A binder for this site on a VOC domain-containing protein has a mixed surface to satisfy. Hydrophobic side chains that need covering lie among acidic and basic groups that need either water or a polar partner. The candidate is an 81-residue minibinder, and every verdict on its binding is a prediction, drawn from how a computed structure of the complex was judged rather than from any measurement.

Target sequence: MIRKIDHVGVAVKSLEEAVKTYEALGFGVEEIEEVAEQKVRVAMLPAGESRVELLEATSEDSAIAKFISSRGEGIHHIAVNVENIEEALNKAKEAGLRLIDEKPRVGAGGKKVAFVHPKSTHGVLLEFVEG

Starting binder: GLRLSEAALDEIADAVRDALREVGGTDEDPTMAVWYDEDRNILDVFFVNKGRLFYYAYNLNKGIETLDQIIDLAVEAVRSQ

Computed backbone of the complex, before any changes:
Amino acid sequence: MIRKIDHVGVAVKSLEEAVKTYEALGFGVEEIEEVAEQKVRVAMLPAGESRVELLEATSEDSAIAKFISSRGEGIHHIAVNVENIEEALNKAKEAGLRLIDEKPRVGAGGKKVAFVHPKSTHGVLLEFVEG
Amino acid sequence: GLRLSEAALDEIADAVRDALREVGGTDEDPTMAVWYDEDRNILDVFFVNKGRLFYYAYNLNKGIETLDQIIDLAVEAVRSQ
Repeated sequence: MIRKIDHVGVAVKSLEEAVKTYEALGFGVEEIEEVAEQKVRVAMLPAGESRVELLEATSEDSAIAKFISSRGEGIHHIAVNVENIEEALNKAKEAGLRLIDEKPRVGAGGKKVAFVHPKSTHGVLLEFVEG
Repeated sequence: GLRLSEAALDEIADAVRDALREVGGTDEDPTMAVWYDEDRNILDVFFVNKGRLFYYAYNLNKGIETLDQIIDLAVEAVRSQ
């Protein structure tokens, strides 16, 4: 069962400018963090039980920089919180959907995650997050 | 710009898979996927390295003219992680 949207990742050219825009819309900023190994800066903006996750490349070699160069700024991925990730994956397989992760793996914060192939989701990089 | 056939897409996927096995030093099949958006002529490459998902998007209308060029770009993305 899908519990909620965990977060929406949004690729942006400038974190400072994007934060100002979202603050003007009424968002707060909970945390700004650099993830050097992924060459990104991340701002987490709470929205009820969900978050907007703003992603800025820290170098031209970043996957986020390549995303923006190819597709522009915008939604990078949507993560949904699921009650049981094994069940969610089994249901996706039964429906004939293509998976990037065939089985769960441990992701950020020690939570089980799995990604669905965007061909099956009308172009959305969709992430299941358990718990 | 360069357009991709299904056979070309398979070649790209195989090259990425081989690069992932090389850098990972493992017997296990790597987690990866490719997606070709024909309408926009964009190639999306997804792979997992060290427990993290990497997503690179390549617009084939922007300076990419041959299959070897896009293969080299994708393999370099893997090797640079």

The binder meets the site mainly with three strands. Its W35, F46, L53 and Y55 cover a largely hydrophobic stretch of the target that includes F67, I100, F115, P118 and L125. On one flank, binder R52 pairs with target E37. On the other, binder D37 and D44 form salt bridges with target R71, while the backbone of A57 and N59 hydrogen-bonds to target S70. Each step edits the working design, the best so far, and is compared with it.

The first step is K62R, and the modelled interface is essentially unchanged. In this binder loop, lysine and arginine both hydrogen-bond to the backbone of target S69, so either long, basic donor seems to serve. The working design keeps lysine.

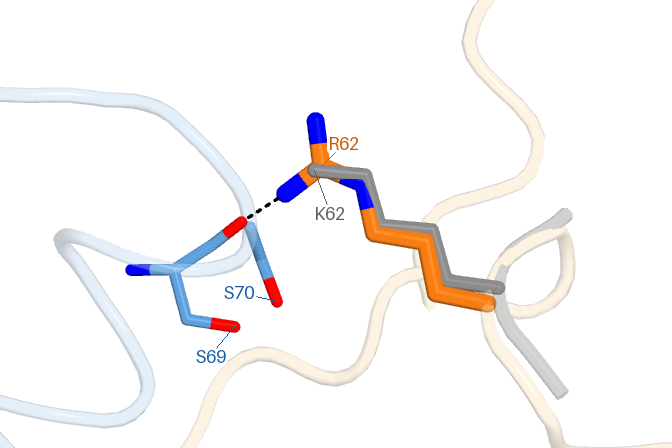
K62R beside target S69 and S70, with the old side chain in gray, the new one in orange and target residues in blue. In every panel, a dashed line is a polar contact in that particular model; the description keeps to bonds found in a majority of the models.

With D37K+F46H, the modelled interface deteriorates, and the binder has no reliable placement. D37K turns a first-strand partner of target R71 into a like charge, while F46H puts a smaller, polar ring where the second strand covered target I100, P118 and L125. Either could be responsible, and neither is kept.

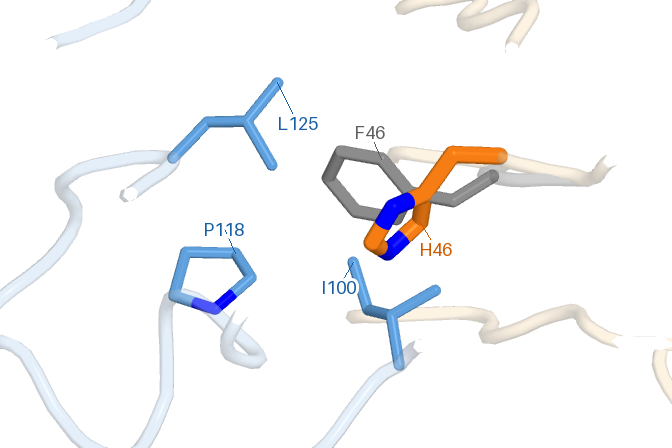
F46H near target I100, P118 and L125, with the variant laid onto the earlier design's pose.

Next comes R52Y+A57R, and the modelled interface deteriorates. Both edits lie on the third strand: one gives up the salt bridge to target E37, and the other adds a long cation where the backbone bonds to target S70, close to R71. No dependable pose emerges to tell their effects apart, and the pair is dropped.

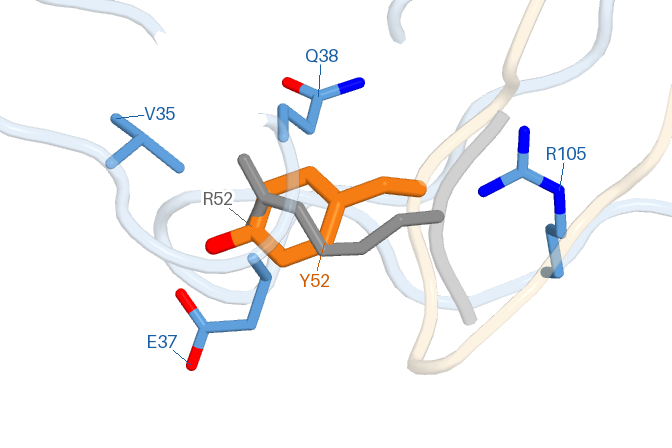
R52Y with target V35, E37, Q38 and R105.

Under Y56W+A57M, the modelled interface also deteriorates, leaving the pose uncertain. Binder Y56 had rested against A63 and K66 on a target helix, with A57 beside it bonding to S70. Both replacements are bulkier, so crowding is plausible, though it cannot be assigned to either one. The starting design stands.

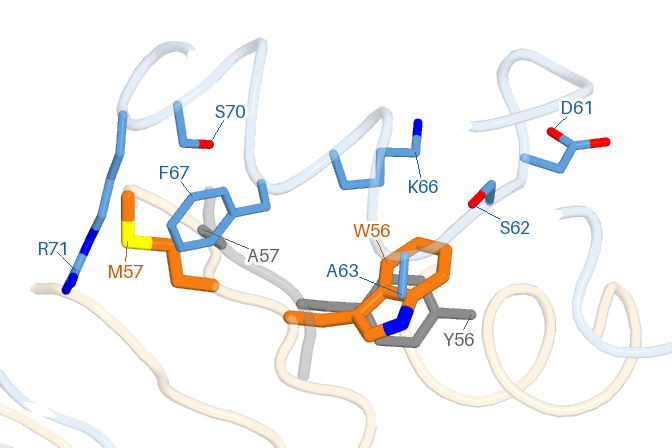
Y56W+A57M alongside target A63, K66, F67, S70 and R71.

R52Y is then tried alone, and the modelled interface improves greatly. The salt bridge to target E37 goes, but tyrosine still lies against E37 and Q38 and now reaches V35. Next door, binder L53 gains a backbone hydrogen bond to Q38, and F54 settles against the same residue. A flat ring probably seats this end of the strand better than a flexible cation does. R52Y enters the working design, and its success points to A57R as the liability in the earlier pair.

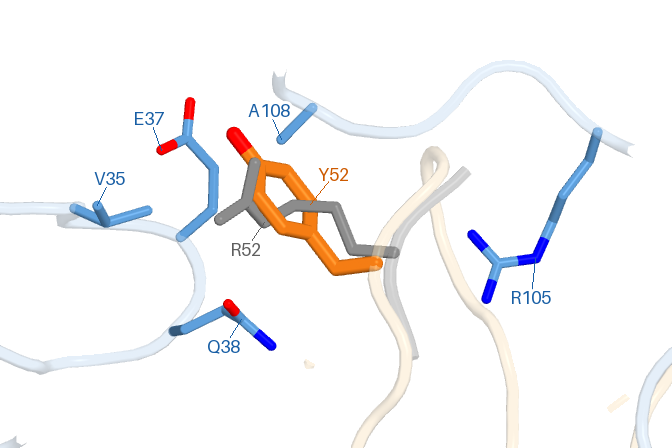
R52Y among target V35, E37, Q38, R105 and A108.

On introducing A57E, the modelled interface deteriorates sharply, and the binder's position becomes unclear. An acid might look attractive near target R71, but alanine makes its hydrogen bond to S70 through the backbone, which demands a close approach. Since arginine also seems unwelcome here, size is a likelier explanation than the sign of the charge. Alanine stays.

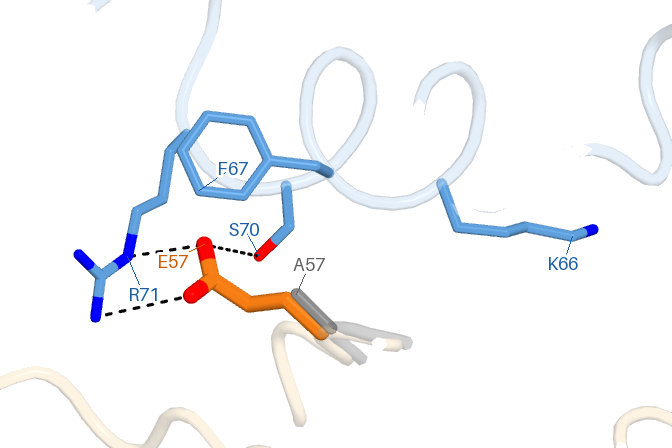
A57E facing target K66, F67, S70 and R71.

I42R follows, and the modelled interface deteriorates severely, with no trustworthy pose. Isoleucine on the second strand had lain against target R71. Arginine replaces that compact nonpolar surface with a like charge, which may repel R71 or compete for the binder's nearby aspartates. The edit is discarded.

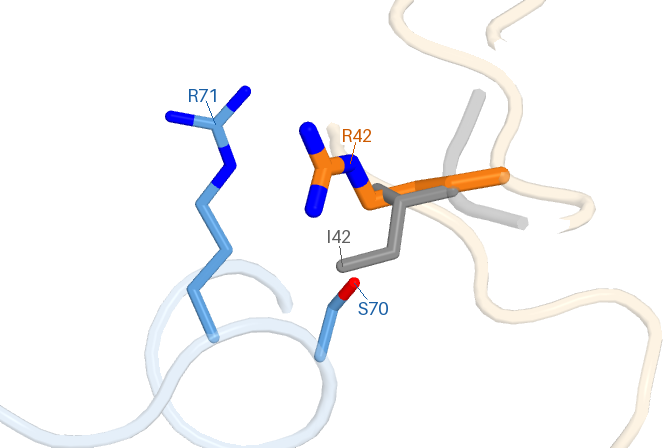
I42R next to target S70 and R71.

With I42V, the modelled interface deteriorates, though less steeply. Valine still touches target R71, and binder A57 now touches it too, so the contacts offer no obvious cause. Perhaps isoleucine's extra carbon covers the arginine more fully, a fit that neither replacement reproduces. I42 is retained.

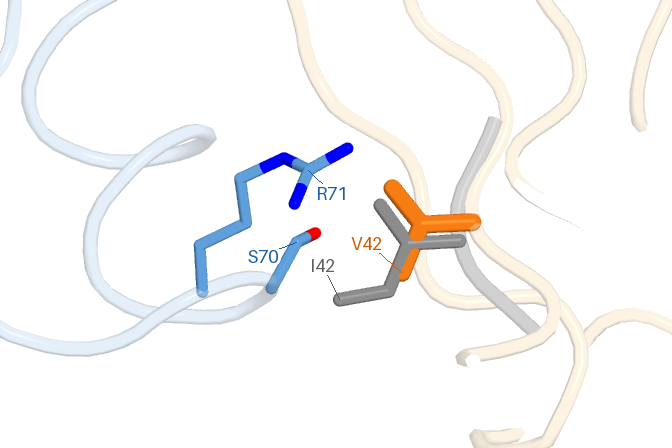
I42V next to target S70 and R71.

F46Y leaves the modelled interface about where it was. Tyrosine covers target I100, P118 and L125 just as phenylalanine does, and its hydroxyl finds no evident partner. The patch appears to accept either ring, and the working design keeps phenylalanine.

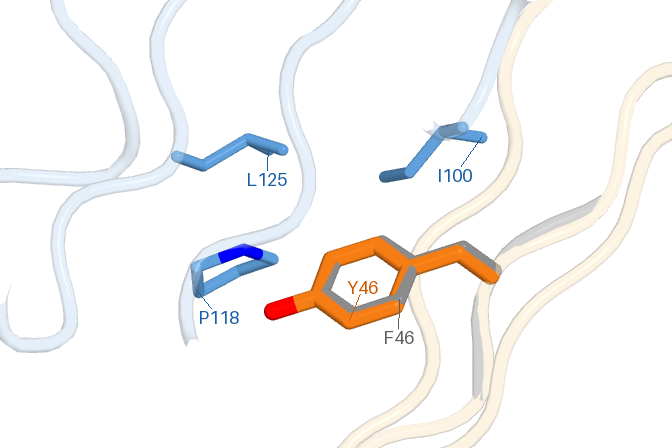
F46Y against target I100, P118 and L125.

With G24Q+L53F, the modelled interface improves. Position 24, in the binder's first helix, has no lasting target contact before or after, although glutamine generally suits a helix better than glycine. On the third strand, F53 keeps the backbone bond to target Q38 and the contact with F115, and trades L125 for H76 and H77.

The surroundings adjust as well. Binder A33 meets target I100, F46 meets F115 and A57 meets R71, while the contacts of T31 with D101 and W35 with G123 lapse, along with V34's backbone bond to H117. Fuller packing by the larger ring is a reasonable guess, but neither edit is tested alone. Both are carried forward.

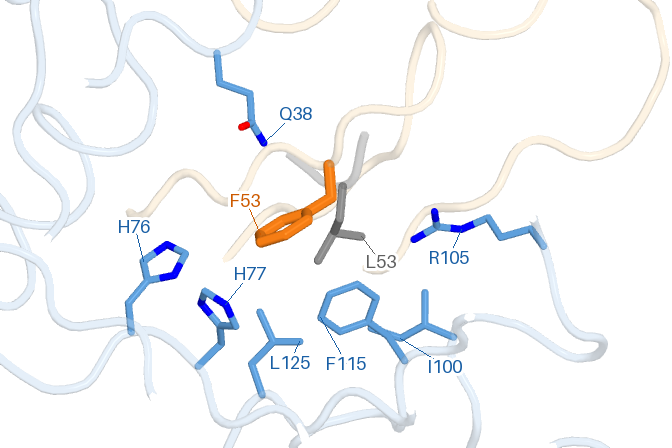
L53F amid target Q38, H76, H77, F115 and L125.

The next edit is D44E, and the modelled interface deteriorates markedly. Glutamate on the second strand still forms the salt bridge to target R71, but binder D37 loses its own, and I42 loses contact with that arginine. F46 shifts from target F115 toward P118, and F53 picks up I100 and L125. The extra methylene seems to hold R71 where its other partners cannot reach it, so even a charge-preserving edit can disrupt a network. D44 remains.

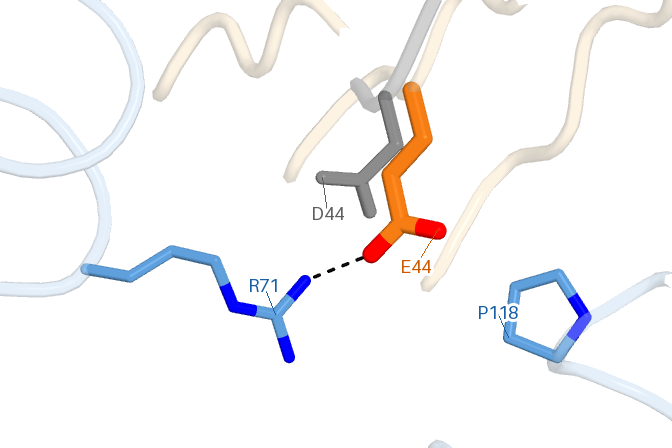
D44E with target R71 and P118.

After A57Y, the modelled interface deteriorates heavily, and no convincing pose is found. By now the alanine is tucked against target F67 and R71 while its backbone bonds to S70. Basic, acidic, aliphatic and aromatic replacements have all appeared in losing designs, and all are larger, which suggests a simple lack of room. The working design is unchanged.

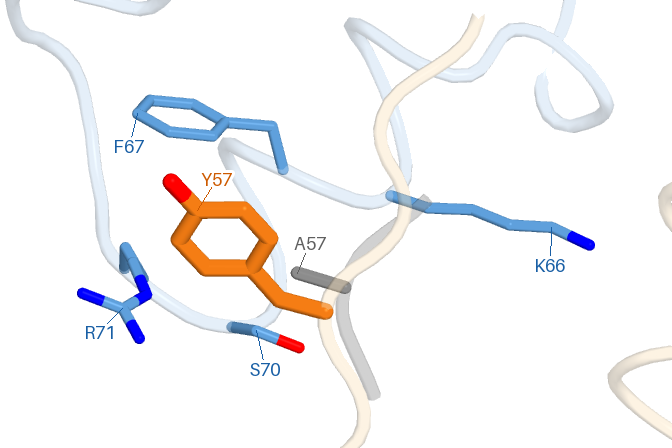
A57Y facing target K66, F67, S70 and R71.

F53L+F54Y comes next, and the modelled interface deteriorates substantially. Leucine returns to target F115 and L125, giving up H76 and H77, while Y54 keeps Q38 and hydrogen-bonds to the backbone of E37. Binder Y52 loses its own bond to E37, A33 leaves I100, and F46 exchanges F115 for P118. New hydrogen bonds from binder G51 to target R105 and from Y55 to R71 apparently do not compensate. The result fits a preference for phenylalanine at 53, but F54Y could also be at fault. Both edits are set aside.

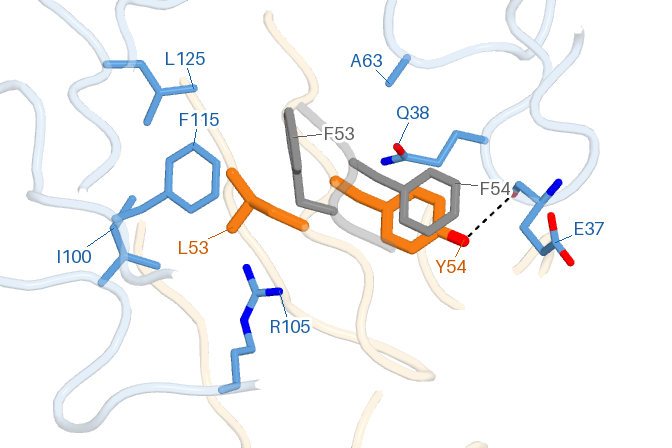
F53L+F54Y near target E37, Q38, F115 and L125.

With Y52K, the modelled interface deteriorates by a wide margin. Tyrosine had covered target V35, E37 and Q38 and hydrogen-bonded to E37. Lysine restores a salt bridge to E37 and still touches Q38, but it misses V35, and binder F54 loses E37. Both cations fare much worse than tyrosine here, suggesting that broad ring contact is worth more than the ion pair. Y52 is kept.

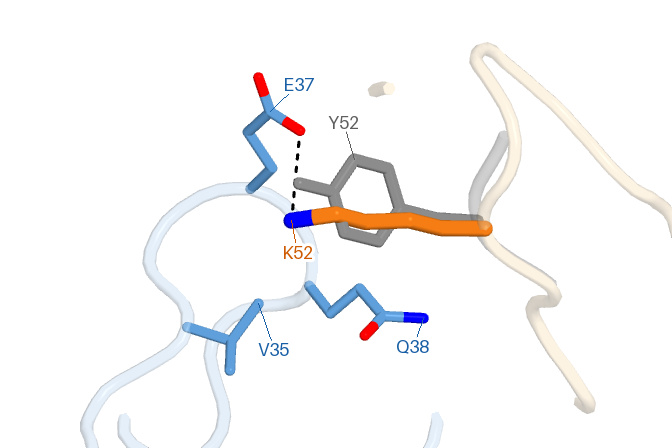
Y52K beside target V35, E37 and Q38.

For V48Y+A57E, the modelled interface deteriorates strongly, and the binder's placement is again unresolved. V48, on the second strand, had rested on target R105, while A57 sat against F67 and R71. A57E was already very damaging alone, so this says little about tyrosine at 48. Neither edit is adopted.

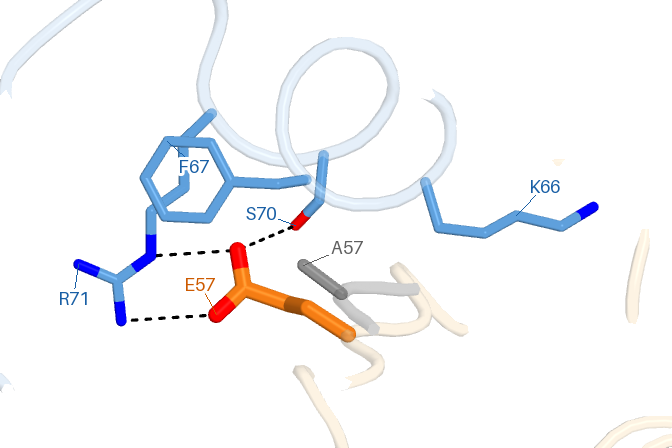
A57E with target K66, F67, S70 and R71.

With Y55R, the modelled interface improves greatly. Arginine keeps this third-strand position's contacts with target F67, H76 and L125 and adds a hydrogen bond to the backbone of H76, despite lying close to the like charge of R71. Binder T31, V34 and W35 regain target D101, H117 and G123, respectively, while F46 loses F115, F53 loses H76 and F54 loses E37. Arginine's long stem probably does the ring's packing job while its tip satisfies a backbone carbonyl, and the binder's aspartates around R71 may soften the repulsion. The edit is kept.

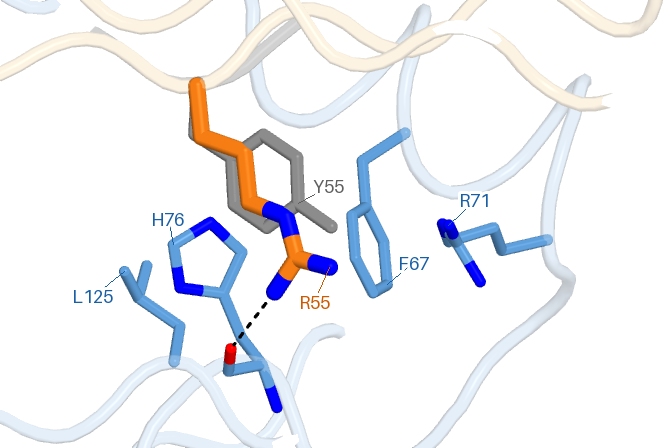
Y55R among target F67, R71, H76 and L125.

The best design overall is therefore G24Q+R52Y+L53F+Y55R, with a confidently modelled interface that is predicted to be far better than the starting one.

Final binder: GLRLSEAALDEIADAVRDALREVQGTDEDPTMAVWYDEDRNILDVFFVNKGYFFRYAYNLNKGIETLDQIIDLAVEAVRSQ

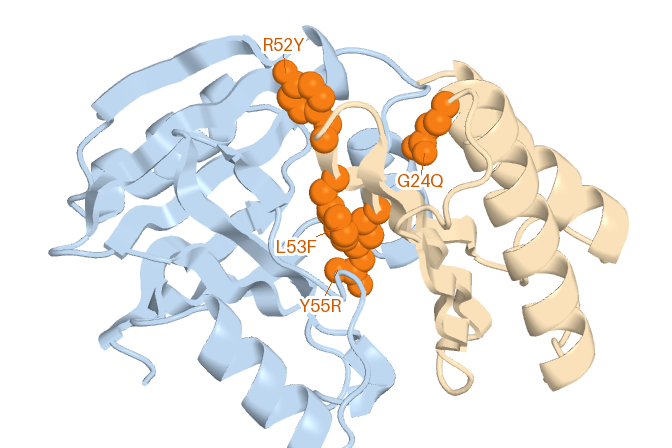
The whole final complex, with the target in pale blue, the binder in pale orange and the side chains that differ from the start as orange spheres.

For this target, the predictions favor a binder whose third strand is held by backbone hydrogen bonds to target Q38 and S70. Along that strand they favor tyrosine at 52 to cover target V35, E37 and Q38, arginine at 55 to reach the H76 backbone, and a small alanine at 57. Phenylalanine at 53 is also favored, though its benefit is never isolated. Over target I100, P118 and L125, binder position 46 takes phenylalanine or tyrosine, and W35 covers the adjoining H117 to K119 segment, although it is never varied. Target R71 is best served by aspartates at binder positions 37 and 44 with isoleucine at 42, while position 62 accepts lysine or arginine.

The predictions argue against bulk at 57, a longer acid at 44, a smaller or basic side chain at 42, and a cation at 52. Charge alone is a poor guide here: the favored design gives up a salt bridge and accepts a nearby like charge, apparently in return for closer packing and backbone hydrogen bonds.